User: The target is a UspA domain-containing protein from Cnidaria.

Target sequence: MASKGNLNLLCVDGSSHSDRAFEWYSSHYHREGDRIGICTIHEIPYVPMGLYEDGLMLSEAAYPQLLNDSVNKSKEICETFKQRCLDIAKVNPEIYCITAEDSVGNTICKVAKDNNASTIIIGQRGLGAIRRTLLGSVSDYVVHHSHIPTIVVPATQ

Starting nanobody, numbered sequentially: QVQLVESGGGLVQAGDSLRLSCAASGRTSSTYSMGWFRQALGKEREFVAVIRWSSGSTYYTDSVKGRFTISRDNAKNTVYLQMNSLKPEDTAVYYCARSDYYWDGLIPNPNVYDYWGQGTQVTVSS

Predicted structure:
Amino acid sequence: MASKGNLNLLCVDGSSHSDRAFEWYSSHYHREGDRIGICTIHEIPYVPMGLYEDGLMLSEAAYPQLLNDSVNKSKEICETFKQRCLDIAKVNPEIYCITAEDSVGNTICKVAKDNNASTIIIGQRGLGAIRRTLLGSVSDYVVHHSHIPTIVVPATQ
Amino acid sequence: QVQLVESGGGLVQAGDSLRLSCAASGRTSSTYSMGWFRQALGKEREFVAVIRWSSGSTYYTDSVKGRFTISRDNAKNTVYLQMNSLKPEDTAVYYCARSDYYWDGLIPNPNVYDYWGQGTQVTVSS
């Protein structure tokens, strides 16, 4: 059932970049009647191929727990931002915990399109060499490929 | 808290049909997917079928494709599993499952489902 109001999709990963994006959104962009979508990207954990001795058996035995821990971590991030939406914006958000198959940016674009998001809000990646966050190269991809208005919140001090 | 209540199980003959129902109650502000798993005696719980609430998209394990149909009734917060051409191999306890999170992967993985029913027994005799 579609709700009334624009859906603003916030892409978060629990980093300081996503915290700033949420704070900016809640302070400056959120309007009464807007819907909030919290989108986190769950990356499937990499399991090294330890095939030399009993490595296959060890990897096979450990993988279900690694996956479960990863799923639970994603839920924790979602619950944190859900509570912030309730406390600050007084909105019960829609929660999207999405497994990235090929590309985090493409996955965000797919979710935004599939759910008719009006706006995507994403933080800019901070300074550093290479960061494995969904907010760096992800924001660049989303701006170029989503065809949905996208707000990139700068990394400011 | 969400509660899931299954019904419709029973004893039938091979080739017969059964329809399972699962009604959700409690606080249900966001339903992203609901579906069915089953567990035969001495075996692990396995994925059967799921429906995504918003899109209506359905997914089935290979062994039931073409025989089982999952559907939903949004007004009743209920999911159904129509099981046709039942085989003795379909004998199991069938569990309703629900996720409050939109997962675009891991559909067969039970760890992404947050709520489970108590199960309903389906027995198919030869």

All structures and binding effects here are predictions from computer-built interfaces, not measurements.

The first substitution is S99T in the binder's CDR3, where the serine makes no lasting target contact. Is it predicted to be beneficial, detrimental or neutral?

Reply: Highly beneficial in the prediction, so this variant becomes the current lead. The threonine makes no lasting contact either, leaving the gain without a direct explanation. Its branched side chain may steady the loop.

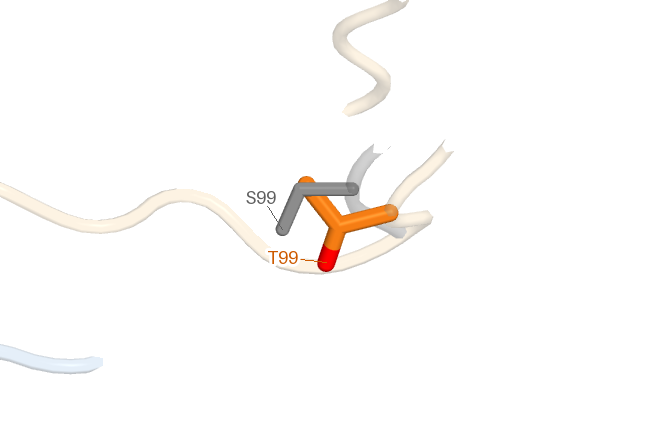
S99T, with no target residue near enough to draw; close-ups show old side chains in gray, new ones in orange and target residues in blue. Each close-up shows one of several predicted models, with close polar atoms joined by dashes; only those that persist from model to model count as bonds in the text.

User: The binder's D114, in CDR3, forms a salt bridge with target K75. What affinity change is expected for D114P?

Reply: A large predicted decrease. No reliable bound arrangement emerges. Proline removes the charge, but it also restricts the backbone, which may distort the base of the loop.

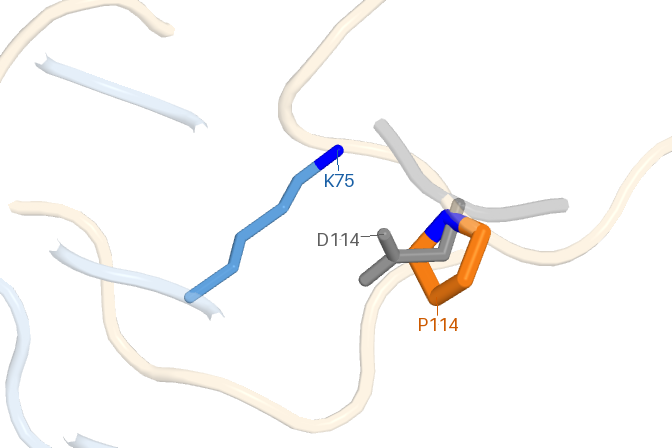
D114P beside target K75.

User: Binder Y102, in CDR3, makes backbone hydrogen bonds with target strand residues I95 and C97 and rests against Y96. Is Y102A a stronger binder, a weaker one or unchanged?

Reply: Much weaker, as modelled, with no dependable placement on the target. Alanine can still make backbone bonds, so the tyrosine side chain probably helps hold the pairing in place.

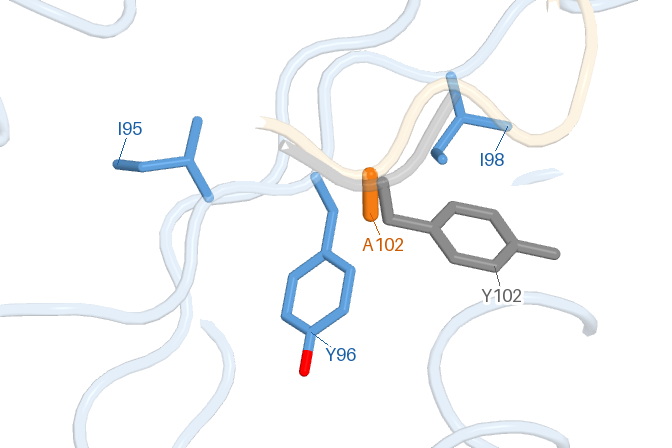
Y102A with target I95, Y96 and I98.

User: Y102H puts a different ring against that strand. Does the nanobody bind more or less avidly?

Reply: Far less avidly, the prediction suggests. Again the binding geometry is uncertain. Histidine's smaller, more polar ring seems a poor substitute beside target Y96.

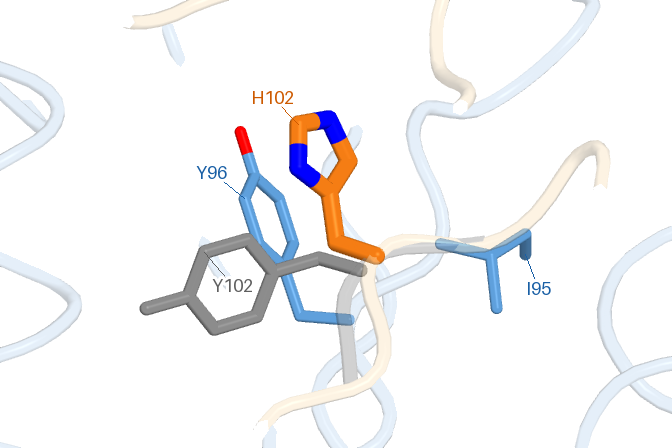
Y102H with target I95 and Y96.

User: In the current lead, CDR3 residue D104 pairs its backbone with target C97, touches I98 and hydrogen-bonds to target T99. What would you expect D104I to do to binding?

Reply: Probably weaken it. Isoleucine pairs backbones with target C97 and T99 and reaches target V111, but the I98 contact goes, as does binder T31's contact with target Y96. This spot may prefer a small side chain able to hydrogen-bond.

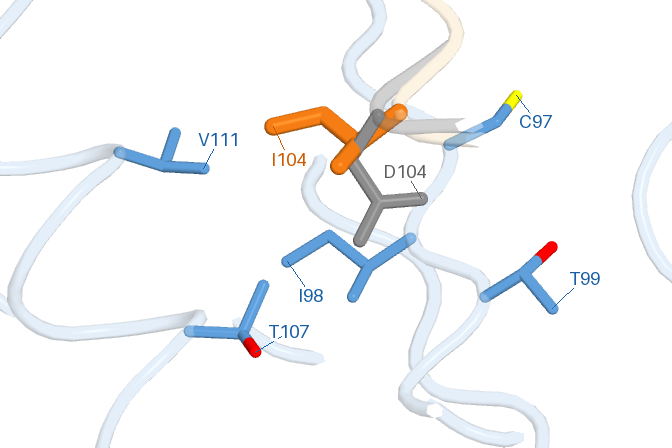
D104I with target C97, I98, T99, T107 and V111.

User: Y102E replaces the binder's tyrosine beside target Y96 with an acid. True or false: predicted binding changes very little from the current lead.

Reply: False; predicted binding deteriorates. Glutamate keeps the backbone bonds to I95 and C97 and still touches Y96, so the contacts alone don't explain it. A flexible, charged chain may cover that surface less well.

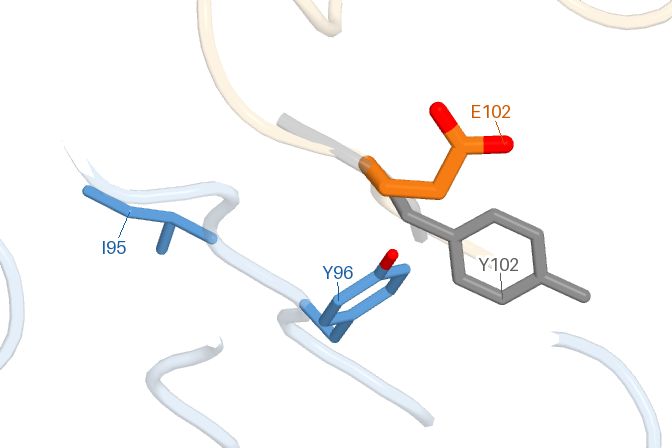
Y102E with target I95 and Y96.

User: Y102F removes only the hydroxyl from that same tyrosine. Which label fits: beneficial, detrimental or neutral?

Reply: Detrimental, as predicted. The backbone pairing and Y96 contact persist, while binder L106 gains target H42 and binder T31 loses Y96. The hydroxyl has no evident bonding partner on the target, but may help position the loop.

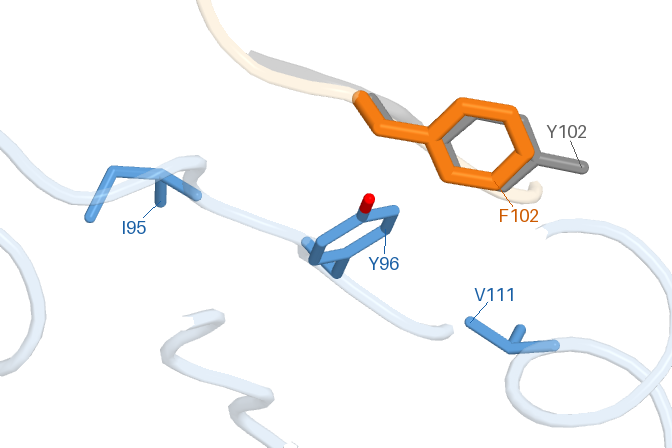
Y102F with target I95, Y96 and V111.

User: Next come Y101W and D104S together in CDR3. Y101 touches target C78, I95 and C97 and hydrogen-bonds to E79, while D104 lies along target C97, I98 and T99. How should affinity change?

Reply: An increase is predicted, and the pair enters the current lead. W101 gives up the hydrogen bond but lies against K75, C78, E79, I95 and C97. S104 retains the C97 pairing, the I98 contact and a bond to the target T99 backbone. The larger ring may better fill the space between helix and strand, though neither substitution can be credited alone.

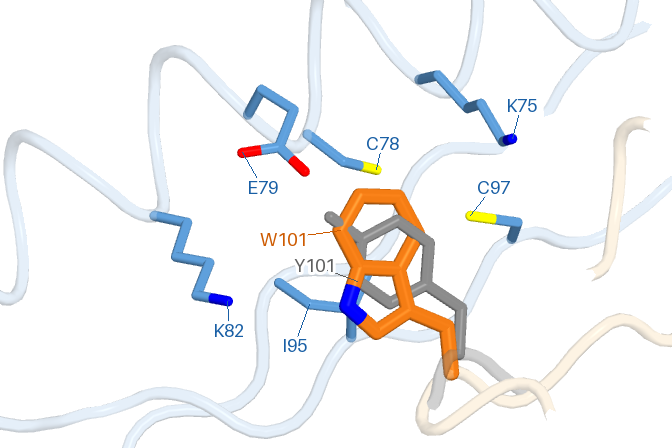
Y101W with target K75, C78, E79, K82, I95 and C97.

User: Binder T31, in CDR1, leans against target Y96. Where does T31A fall: stronger, weaker or no change?

Reply: Among the weaker binders, by prediction. Alanine only grazes Y96, and is probably too short to support this edge of the interface.

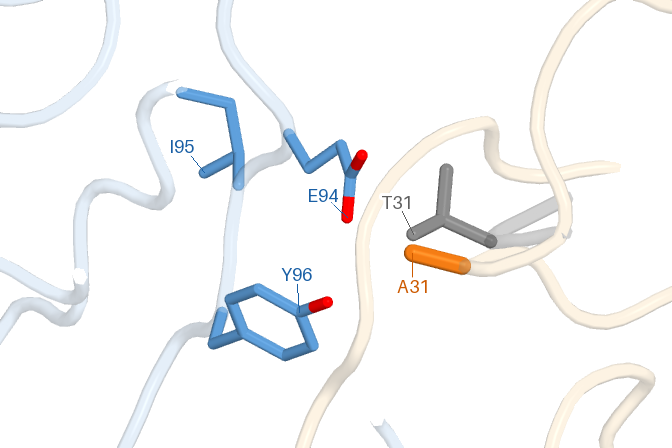
T31A with target E94, I95 and Y96.

User: In CDR3, W103 contacts target V71, S74, K75 and C97, and L106 contacts target I44, L67 and V71. With W103L and L106I, is binding more or less avid?

Reply: Much less avid in the model, which finds no convincing complex. Both positions stay hydrophobic, so size or shape probably matters, but this variant cannot separate the two effects.

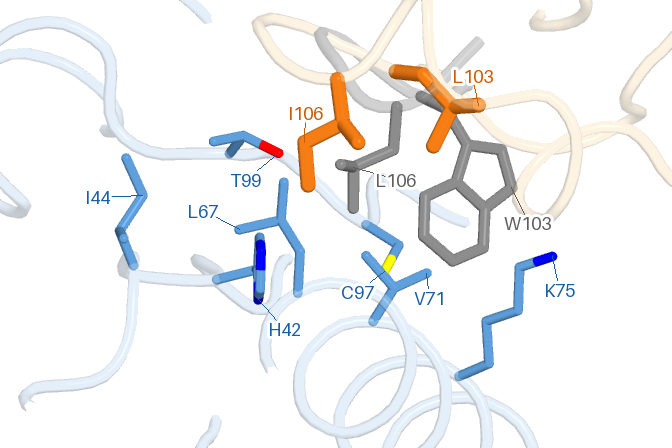
W103L and L106I with target H42, I44, L67, V71, K75, C97 and T99.

User: What about W103I alone, replacing the binder's ring between the target's V71 helix and C97 strand?

Reply: It is expected to weaken binding sharply. The nanobody has no well-defined bound position even with L106 intact. Isoleucine likely cannot span the gap that tryptophan's broad ring covers.

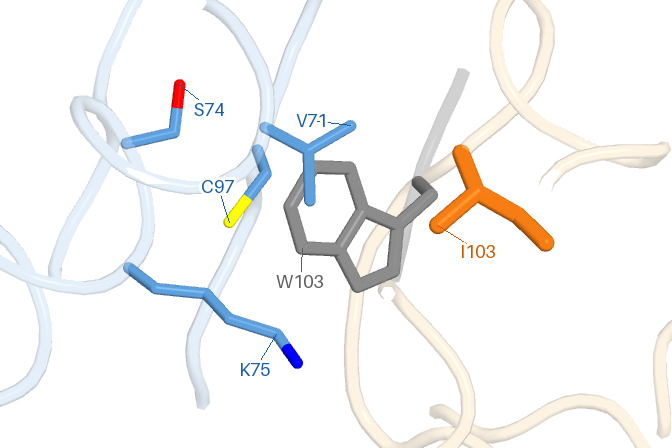
W103I laid onto the earlier design's pose, with target V71, S74, K75 and C97.

User: Binder N109, in CDR3, hydrogen-bonds to target N68. True or false: N109L makes little difference to predicted binding.

Reply: False; predicted binding improves, and N109L joins the current lead. Leucine trades the hydrogen bond for contact with target L67. Binder W103 and L106 also gain target H42, and binder N111 gains N68. Covering a hydrophobic helix residue may be worth more than an exposed polar bond.

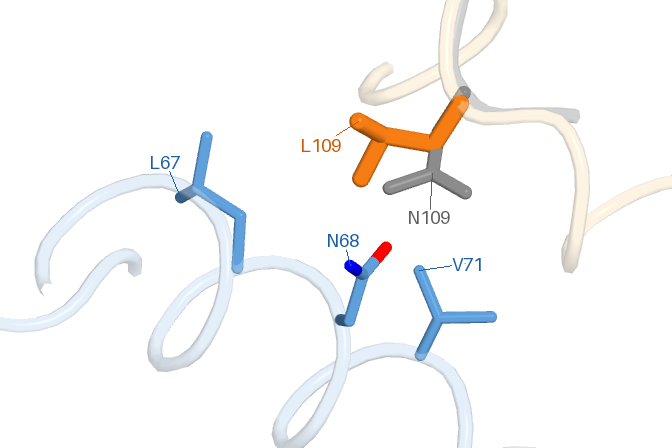
N109L with target L67, N68 and V71.

User: L109Y swaps that new leucine against target L67 for an aromatic residue. Beneficial, detrimental or neutral?

Reply: The prediction is detrimental. Tyrosine still meets L67, so no lost contact accounts for it. A compact aliphatic chain may simply fit the helix better than a rigid ring.

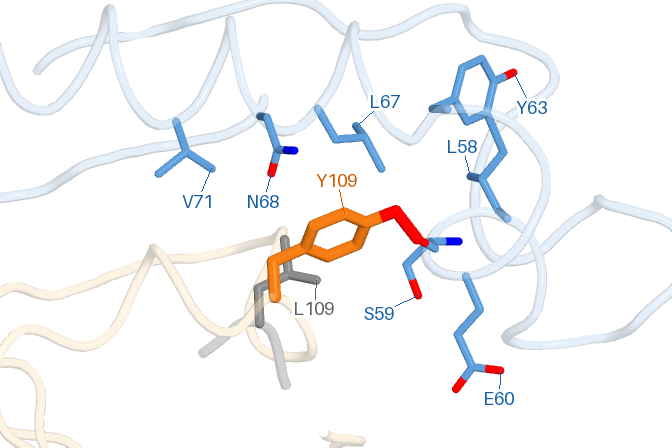
L109Y with target L58, S59, E60, Y63, L67, N68 and V71.

User: Binder W103 now touches target H42, V71, S74, K75 and C97. What is the expected affinity change for W103Y?

Reply: A steep computed drop, with no trustworthy bound structure. Aromatic character alone appears insufficient, and the site probably needs tryptophan's full size and shape.

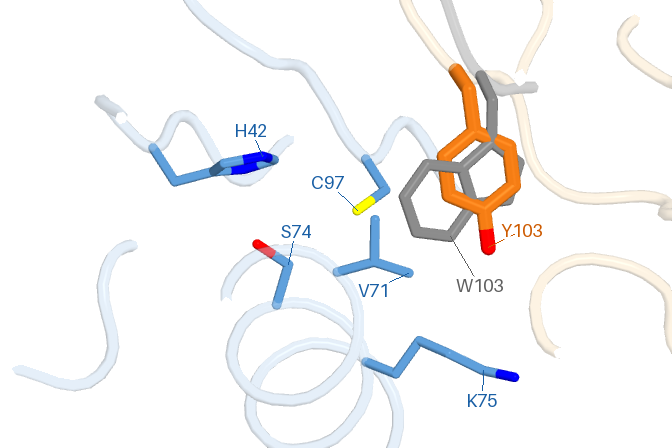
W103Y with target H42, V71, S74, K75 and C97.

User: L109F comes with Y113W, both in CDR3. L109 sits against target L67, and Y113 only brushes target K75. Stronger, weaker or no change?

Reply: Weaker, as computed. F109 touches L67 and N68, while W113 holds no lasting contact. Binder S104 gains a backbone bond to target T99, binder L106 trades I44 for L67, and binder N111 loses N68. Extra bulk may shift the loop, consistent with L109Y, but either substitution could be responsible.

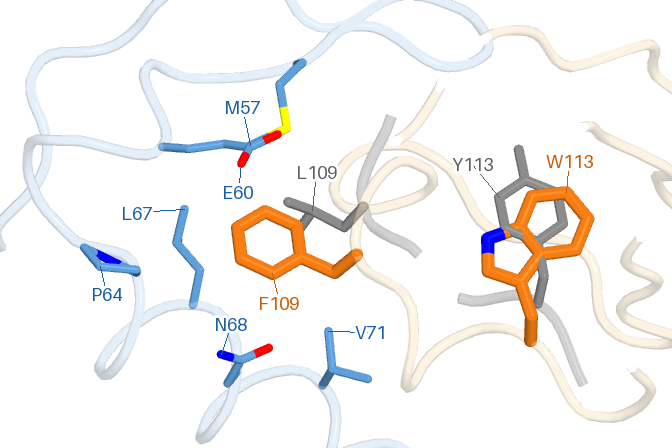
L109F and Y113W with target M57, E60, P64, L67, N68 and V71.

User: D114E lengthens the binder's acid that pairs with target K75. Does it bind more or less avidly?

Reply: Apparently neither; predicted binding is about the same, and the current lead stays. Glutamate keeps no stable target contact, so the salt bridge seems dispensable. That suggests D114P suffers mainly from its backbone constraint.

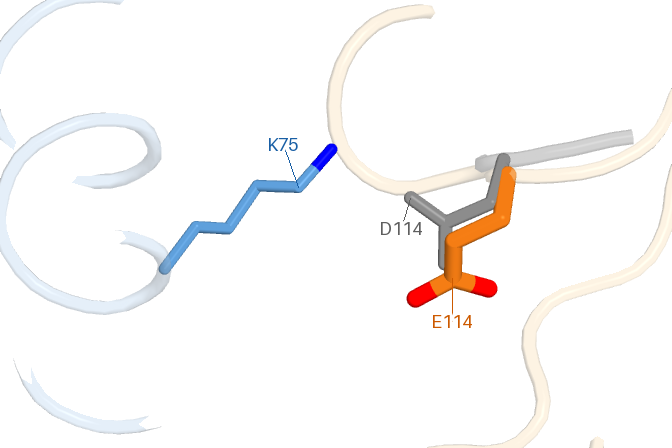
D114E beside target K75.

User: Which design is best overall, and what does this target want from a binder?

Reply: The best carries S99T, Y101W, D104S and N109L. It is predicted to bind far better than the starting nanobody, with a confidently modelled interface.

Final sequence: QVQLVESGGGLVQAGDSLRLSCAASGRTSSTYSMGWFRQALGKEREFVAVIRWSSGSTYYTDSVKGRFTISRDNAKNTVYLQMNSLKPEDTAVYYCARTDWYWSGLIPLPNVYDYWGQGTQVTVSS

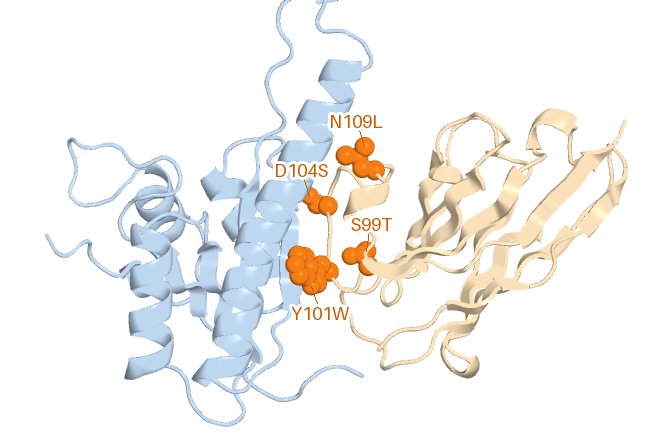
The final complex, with the target in pale blue, the binder in pale orange and side chains that differ from the start as orange spheres.

The predictions favor a CDR3 that pairs its backbone with the target's I95 to T99 strand while covering the neighboring helix. At the core, they favor tyrosine at binder position 102, against target Y96 and I98, and tryptophan at 103, spanning target H42, V71, S74, K75 and C97. Every replacement tried at either position fares worse. Tryptophan at 101 and a small, polar serine at 104 are favored as a pair.

Around that core, the binder's L106 meets target H42, I44 and V71, and its N111 and V112 line the helix. The predictions prefer leucine at binder 109 against target L67, threonine at 31 against target Y96, and threonine at 99, which seems to act indirectly. Either acid serves at 114. They disfavor proline there, isoleucine at 104, alanine at 31, tyrosine at 109, and phenylalanine at 109 combined with tryptophan at 113.